User: The target is translation initiation factor 1A from Aeropyrum pernix.

Target sequence: MARGRGRHERRGEMPLPSEDEGTMLCIVQRVVGAGFLEVLCTDGEVYMARIPGKMRRRVWMREGDVVLFLPWGTADKKGEVVYRYLRDEVRKLIDMNLLPEELVEEVAGAE

Starting binder: HMTEKEQFEDLMKIVKQIEKLFKENLKDDEEGKRIFKEFKRFLLMIKKDPGMFTYEMKKMVLNDYKEMFEDLIKENQQ

Folding the sequences together gives this model.
Amino acid sequence: MARGRGRHERRGEMPLPSEDEGTMLCIVQRVVGAGFLEVLCTDGEVYMARIPGKMRRRVWMREGDVVLFLPWGTADKKGEVVYRYLRDEVRKLIDMNLLPEELVEEVAGAE
Amino acid sequence: HMTEKEQFEDLMKIVKQIEKLFKENLKDDEEGKRIFKEFKRFLLMIKKDPGMFTYEMKKMVLNDYKEMFEDLIKENQQ
């Protein structure tokens, strides 16, 4: 029998960077280990990003992935990943002028 | 508010809780072993550079590891 659940699903409602929430877009440059990543962010800075345990058990991160990052607000350029974008979502971010395409190319070795 | 000694003792309490959860419940669990390896790597990281994280950040990360183990144990119990 069909599962016509009719409920609202959040398909297509990816989170966006928000100055009010302190989030920004970043690209994974390197997997550091112990649940940490080096990420290059839209402010041009490199941060150390922690992958929260609930996310780390469900989501695999690799170089070139685009993430939503929340700095912990300290001067030491650290914070945590709050979302990993899918390929089609990354395209949307570029189309919305939220993710500079040149930043993506920089991590990929400018190819 | 808290002294450095009190902060260290608080963090060590959480570390010992994590070690106990792992040893008693997850020694033979492959996901548990992987997470425990990463937890130990974090401990080494903060030992080598004690100023890398504030007390609050260390506590947040350790509590996250504790929660990961607690969740895994619950999943295994069905």

All structures and binding outcomes here are computed predictions, not measurements.

The first trial changes the binder's glutamate 38 to lysine, phenylalanine 53 to tryptophan and glutamate 75 to leucine. Glu38 grazes target Ala34 and Arg56, Phe53 rests on target Phe36 and Lys78, and Glu75 forms a salt bridge with target Arg57. Say whether this raises predicted binding.

Advisor: It doesn't; it lowers it. No reliable pose emerges, so contacts cannot explain the loss, though removing two acids near target arginines may hurt.

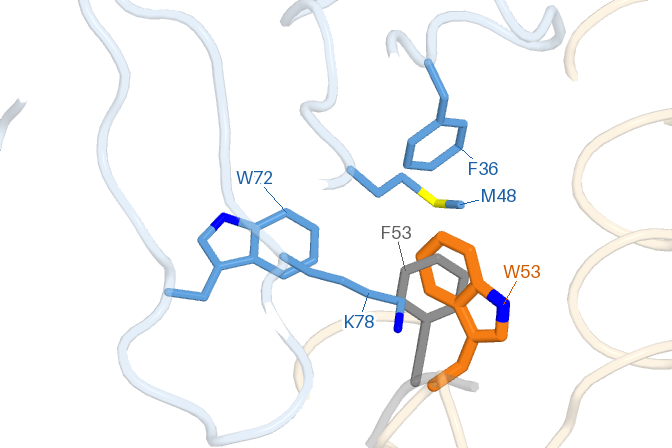
Phenylalanine 53 to tryptophan, overlaid on the earlier pose near target Phe36 and Lys78, with the old side chain gray, the new one orange and target residues blue. Here and below, any dashes link polar atoms that lie close in one sampled model; the description keeps to bonds found in a majority of the models.

User: Next come glutamate 38 to aspartate, valine 61 to lysine and leucine 72 to aspartate. In that order, the old residues graze target Ala34 and Arg56, brush target Arg50 and lean on target Arg57. Is the predicted effect enhancing, neutral or detrimental?

Advisor: Detrimental. The binder's placement becomes uncertain. A lysine near target Arg50 might be repelled, but no edit can be singled out.

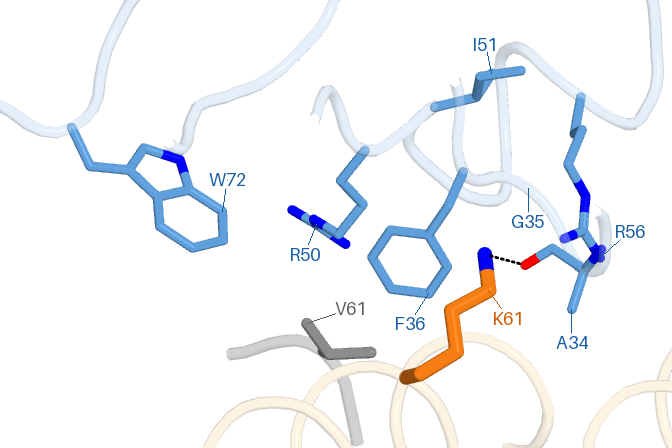
Valine 61 to lysine, with target Phe36, Arg50 and Trp72.

User: Should leucine 72 to isoleucine, at a position lying against target Arg57, be considered a predicted gain in binding?

Advisor: Yes, it gains predicted binding and becomes the current lead. Ile72 also lies against target Arg57, so the contacts leave the gain unexplained. Its different branching may fit the arginine's hydrocarbon stem better.

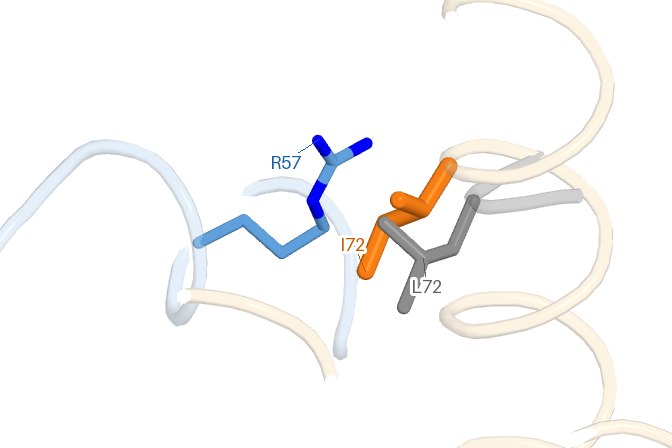
Leucine 72 to isoleucine, beside target Arg57.

User: Take glutamate 38 to glutamine, methionine 57 to glutamate and methionine 68 to leucine. In the current lead, Glu38 salt-bridges target Arg56, Met57 touches target Lys78, and Met68 covers target Gly53 and Arg57. Does this give better predicted affinity?

Advisor: No, about equal, so the current lead stays. Gln38 hydrogen-bonds to target Arg56, and Leu68 keeps the same partners. Glu57 touches target Trp72 and pairs with target Lys78, but approaches the target's acidic Asp76. Attraction and repulsion may cancel.

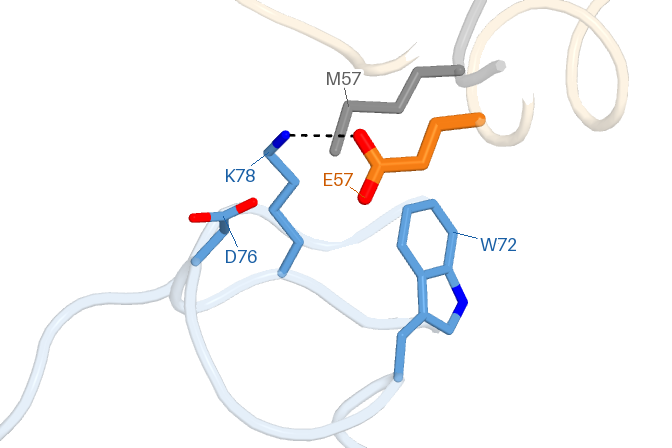
Methionine 57 to glutamate, among target Trp72, Asp76 and Lys78.

User: Consider glutamate 38 to lysine, methionine 45 to glutamate and tyrosine 65 to histidine. Glu38 pairs with target Arg56, Met45 meets target Gly33, and Tyr65 skims target Ala34 and Arg56. Say whether predicted binding rises.

Advisor: It doesn't; it falls, with no dependable pose to inspect. Lys38 would put a positive charge beside target Arg56, a plausible contributor.

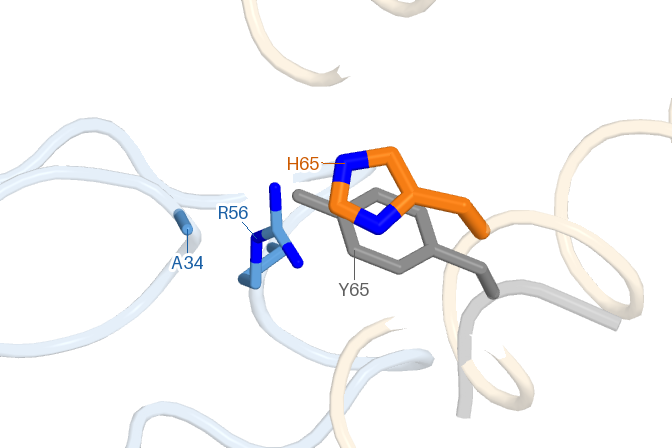
Tyrosine 65 to histidine, near target Ala34 and Arg56.

User: Glutamate 75 to arginine replaces a salt-bridge partner of target Arg57. How would you classify its effect on predicted affinity?

Advisor: Detrimental. Arg75 sits close to target Arg57, and exchanging attraction for repulsion probably outweighs a new contact between binder Ile35 and that same target residue.

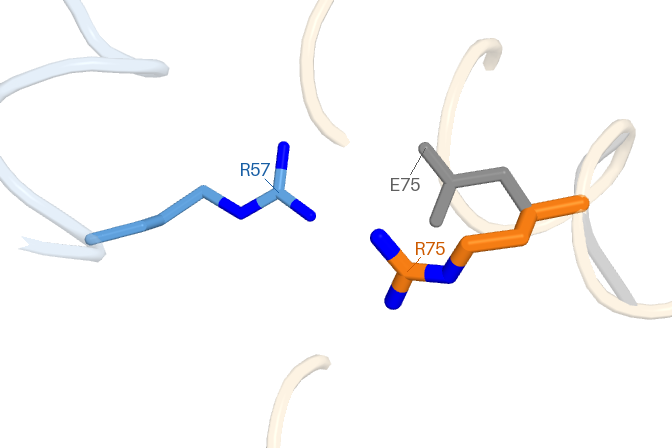
Glutamate 75 to arginine beside target Arg57, with the old binder overlaid on the new pose.

User: Now glutamate 38 to aspartate, methionine 52 to leucine and isoleucine 72 to leucine. Glu38 pairs with target Arg56, Met52 has no consistent partner, and Ile72 touches target Arg57. Is this a predicted gain-of-binding variant?

Advisor: No, predicted binding is neutral, and the edits are dropped. Asp38 keeps the salt bridge and hydrogen-bonds to the backbone of target Ala34, while Leu52's backbone bonds to target Lys78. Leu72 retains its contact, but undoing the earlier improvement may offset these additions.

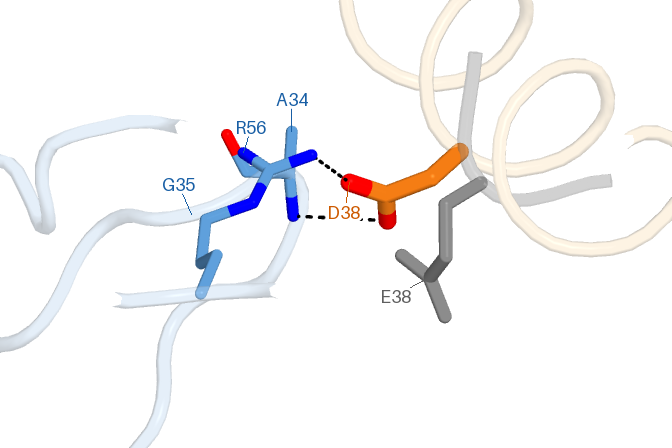
Glutamate 38 to aspartate, with target Ala34, Gly35 and Arg56.

User: Methionine 57 to glutamine and valine 61 to isoleucine replace residues touching target Lys78 and Phe36, respectively. Do they give better predicted affinity than the current lead has?

Advisor: Yes, better, and both carry forward. Gln57 lies against target Trp72 and Ile61 against target Arg50, while binder Met45 picks up target Phe36. Helix 3 may sit more snugly, although binder Met60 loses contact with target Arg50.

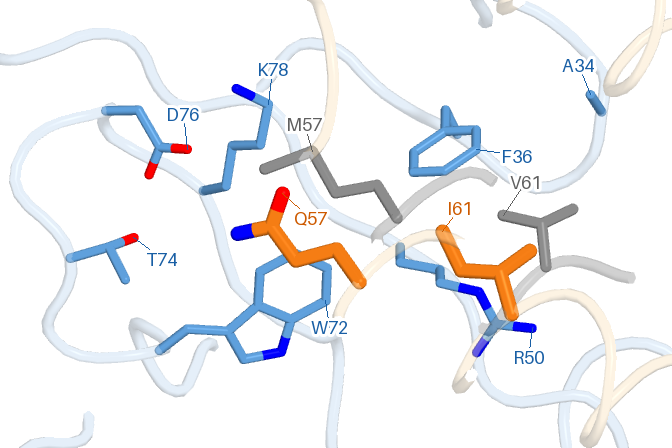
Methionine 57 to glutamine and valine 61 to isoleucine, with target Phe36, Arg50 and Trp72.

User: Next are phenylalanine 42 to isoleucine and glutamate 67 to arginine. Phe42, in helix 2, rests on target Phe36; Glu67 makes no lasting target contact. Say whether these raise predicted binding.

Advisor: They don't; they lower it. Ile42 touches target Ala34 and Phe36, and Arg67 finds no stable partner. Binder Glu38, Met45 and Asp64 all lose packing, so the aromatic ring may help position its neighbors. The added positive charge could also matter.

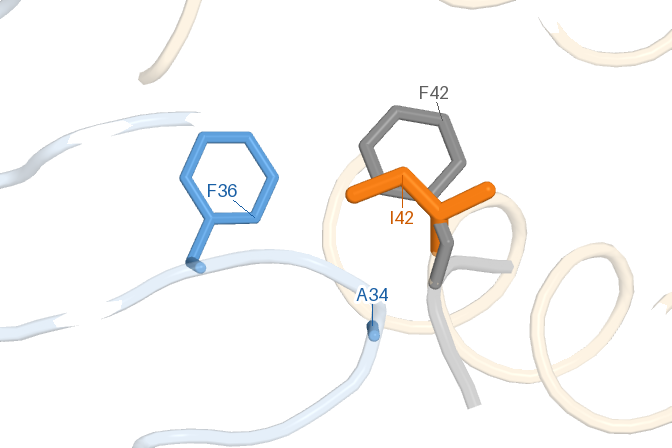
Phenylalanine 42 to isoleucine, beside target Ala34 and Phe36.

User: Take glutamate 38 to serine, methionine 45 to leucine and aspartate 64 to glutamate. Glu38 engages target Ala34 and Arg56, and Met45 touches target Phe36. Asp64 lies against target Arg50, salt-bridges it and hydrogen-bonds to target Gly53's backbone. Classify the predicted effect.

Advisor: Strongly detrimental. Ser38 offers only a hydrogen bond to target Arg56, Leu45 loses steady contact, and Glu64 keeps only the salt bridge. These losses probably add up.

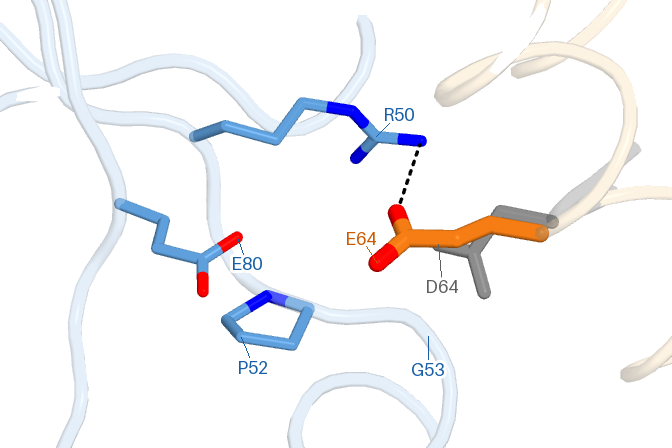
Aspartate 64 to glutamate, with target Arg50 and Gly53.

User: Consider glutamate 31 to tyrosine and glutamine 57 to tryptophan. Glu31 salt-bridges target Arg57, and the binder's Gln57 touches target Trp72. Should this count as a predicted gain?

Advisor: No, it loses predicted binding heavily and has no trustworthy pose. A missing salt bridge and crowding near target Trp72 are possible causes.

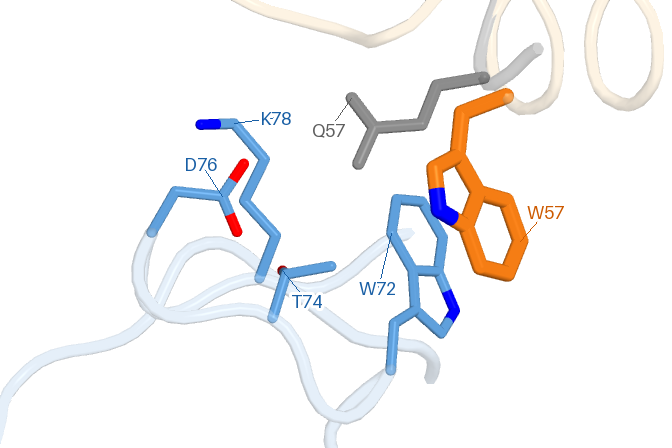
Glutamine 57 to tryptophan, near target Trp72, Thr74 and Asp76.

User: Arginine 34 to lysine comes with glutamine 57 to methionine. Arg34 only brushes target Arg56, while Gln57 rests on target Trp72. Is predicted affinity better than the current lead's?

Advisor: No, poorer. Lys34 has no regular partner, and Met57 touches target Trp72 and Thr74. The contacts offer no clear explanation.

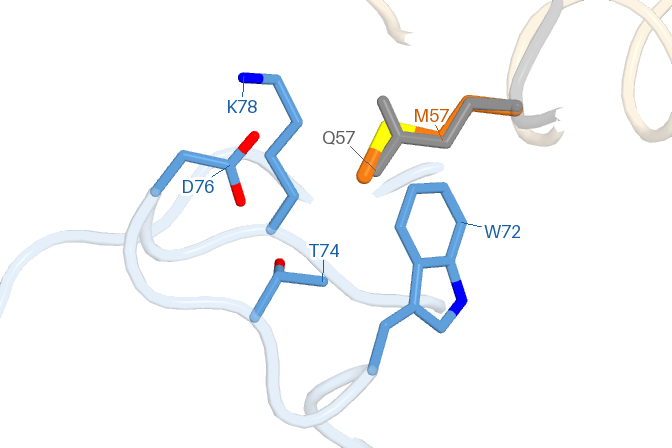
Glutamine 57 to methionine, with target Trp72 and Thr74.

User: Now glutamate 38 to aspartate, methionine 52 to phenylalanine and methionine 68 to threonine. Glu38 engages target Ala34 and Arg56, loop residue Met52 bonds through its backbone to target Lys78, and Met68 covers target Gly53 and Arg57. Say whether this raises predicted binding.

Advisor: It does, greatly, and this becomes the current lead. Phe52 keeps the backbone bond and adds packing against target Met48 and Lys78. Asp38 retains the salt bridge, and Thr68 keeps both partners. The ring's added nonpolar contact is a plausible reason, but the trial isolates none of the edits.

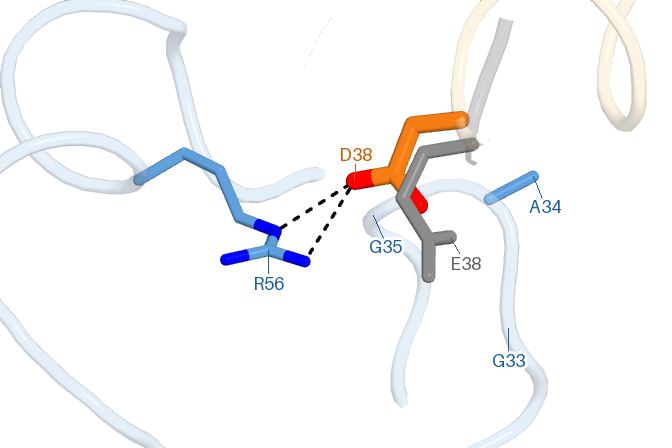
Glutamate 38 to aspartate, beside target Gly33, Ala34 and Arg56.

User: Take glutamate 31 to glutamine, arginine 34 to tryptophan and methionine 60 to tyrosine. Glu31 pairs with target Arg57, and Met60 touches target Trp72. Arg34 now meets target Trp60 and bonds to target Arg56's backbone, despite their like charges. Is the predicted effect enhancing, neutral or detrimental?

Advisor: Neutral, so the current lead stands. Gln31 hydrogen-bonds to target Arg57, Trp34 leans on target Arg56, and Tyr60 adds a hydrogen bond to target Glu80. These may just compensate for the lost salt bridge.

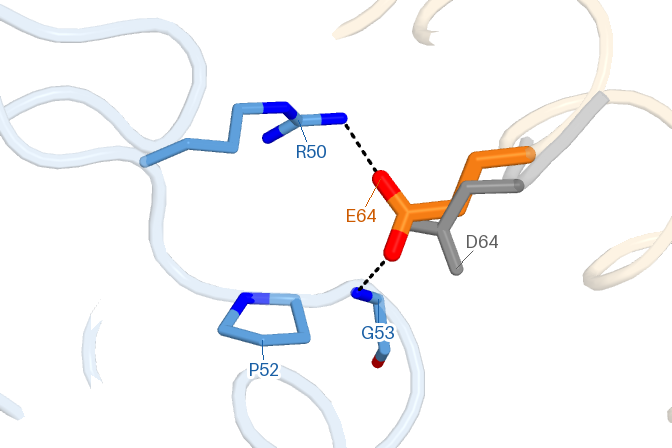
Aspartate 64 to glutamate, with target Arg50, Pro52 and Gly53.

User: Just before that trial, and on the same current lead, comes another: phenylalanine 53 to tryptophan, aspartate 64 to glutamate and glutamate 75 to isoleucine. Phe53 spans target Phe36, Trp72 and Lys78, Asp64 holds target Arg50 and Gly53, and Glu75 pairs with target Arg57. Is it a predicted gain-of-binding variant?

Advisor: No, it loses much predicted binding. Trp53 keeps only target Phe36, and Ile75 hardly reaches target Arg57. Glu64 preserves the salt bridge and backbone bond but shifts its packing to target Pro52. Binder Thr68 and Ile72 also lose contacts, suggesting a poorer fit along helix 3.

User: Returning to glutamate 31 to glutamine, arginine 34 to tryptophan and methionine 60 to tyrosine, do contacts change elsewhere?

Advisor: Binder Ile35 meets target Arg57, and binder Gln57 hydrogen-bonds to target Thr74, so extra contacts need not raise predicted affinity.

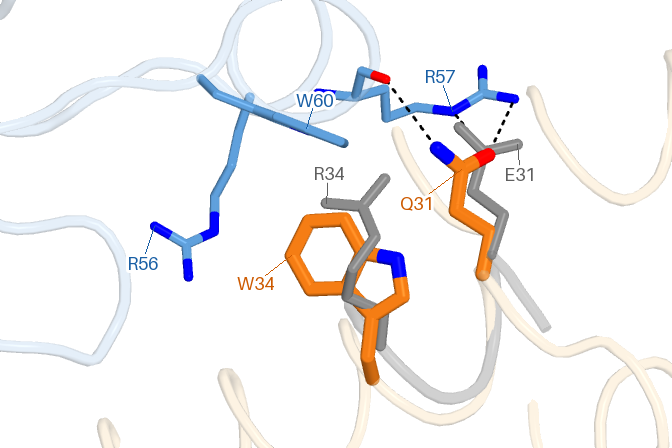
Arginine 34 to tryptophan and glutamate 31 to glutamine, with target Arg56, Arg57 and Trp60.

User: Next come isoleucine 61 to tyrosine, aspartate 64 to glutamate and isoleucine 72 to glutamine. Ile61 touches target Arg50, Asp64 holds target Arg50 and Gly53, and Ile72 meets target Arg57. Does predicted affinity beat the current lead's?

Advisor: No, it is far poorer, and the pose is unresolved. Two larger side chains might crowd target Arg50.

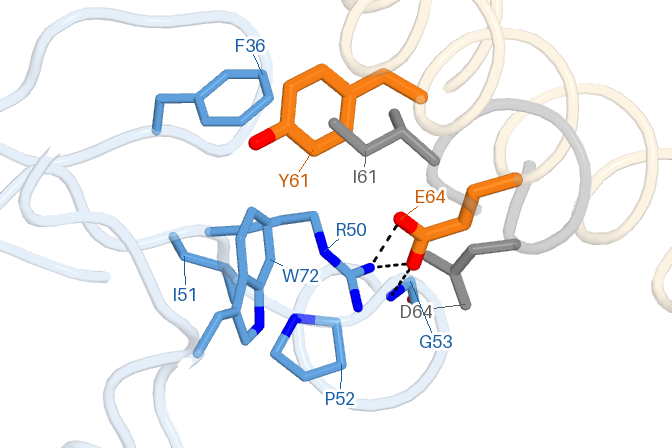
Aspartate 64 to glutamate and isoleucine 61 to tyrosine, near target Phe36, Arg50 and Gly53.

User: Consider glutamate 31 to asparagine, phenylalanine 53 to lysine and glutamine 57 to isoleucine. Glu31 pairs with target Arg57, Phe53 spans target Phe36, Trp72 and Lys78, and Gln57 touches target Trp72 and hydrogen-bonds to target Asp76. Say whether predicted binding rises.

Advisor: It doesn't; it drops sharply, leaving no credible pose. Lysine probably suits that aromatic, positively edged patch badly, and the other edits may cost polar contacts.

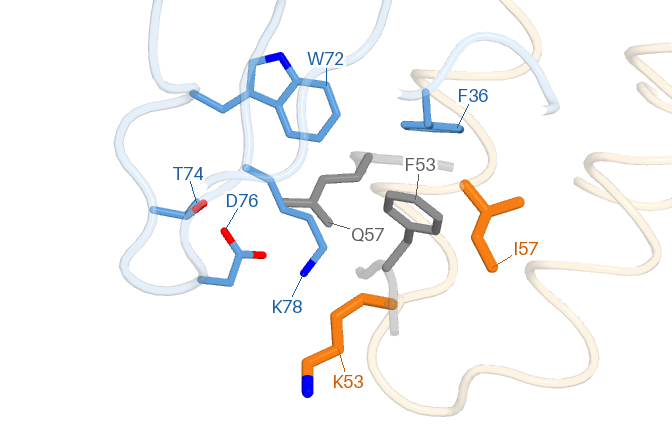
Phenylalanine 53 to lysine and glutamine 57 to isoleucine, overlaid on the earlier pose near target Phe36, Trp72 and Lys78.

User: Take aspartate 38 to glutamate, aspartate 64 to serine and threonine 68 to methionine. The aspartates salt-bridge target Arg56 and Arg50, respectively, and Thr68 touches target Gly53 and Arg57. Classify the predicted effect.

Advisor: Strongly detrimental. Glu38 keeps its salt bridge, Met68 touches target Gly53 and Arg56, and Ser64 only hydrogen-bonds to target Arg50. Losing that charge pair probably hurts, though the two reversions may contribute.

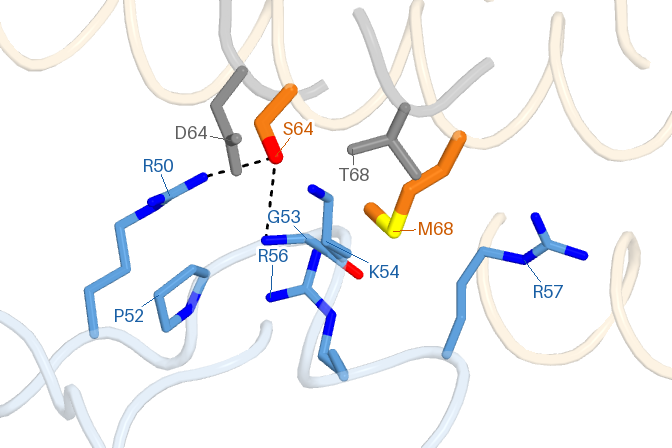
Aspartate 64 to serine and threonine 68 to methionine, with target Arg50, Gly53 and Arg56.

User: Which design comes out best, and what does this target want?

Advisor: The best design, predicted to bind far better than the start, is: HMTEKEQFEDLMKIVKQIEKLFKENLKDDEEGKRIFKDFKRFLLMIKKDPGFFTYEQKKMILNDYKETFEDIIKENQQ

It carries the new residues Asp38, Phe52, Gln57, Ile61, Thr68 and Ile72.

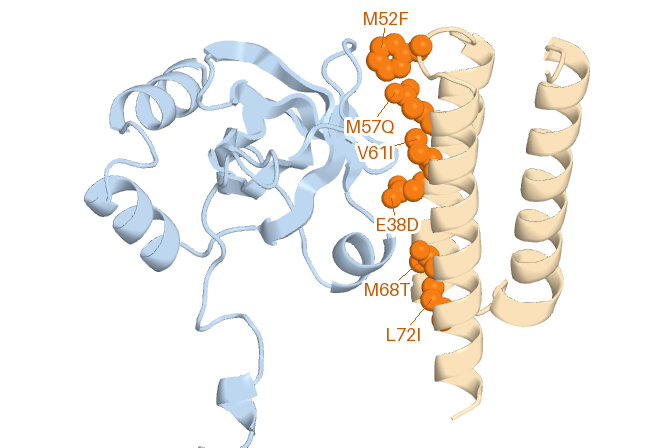
The final complex, with the target pale blue, the binder pale orange and side chains that differ from the start as orange spheres.

The predictions favor binder acids facing target arginines: Glu31 and Glu75 at target Arg57, Asp38 at target Arg56, and a short Asp64 at target Arg50. They favor nonpolar cover from binder Phe42, Met45, Phe52, Phe53 and Met60 across target Phe36, Met48 and Trp72, with the binder's polar Gln57 at the edge. Branched Ile61, Thr68 and Ile72 complete the binder's packing against target Arg50 and Arg57.

They disfavor positive charge at binder position 75. With less certainty, because the edits come in groups, they also disfavor lysine at 38 or 61, tryptophan at 57, tyrosine at 61, and replacing Phe53 or Asp64.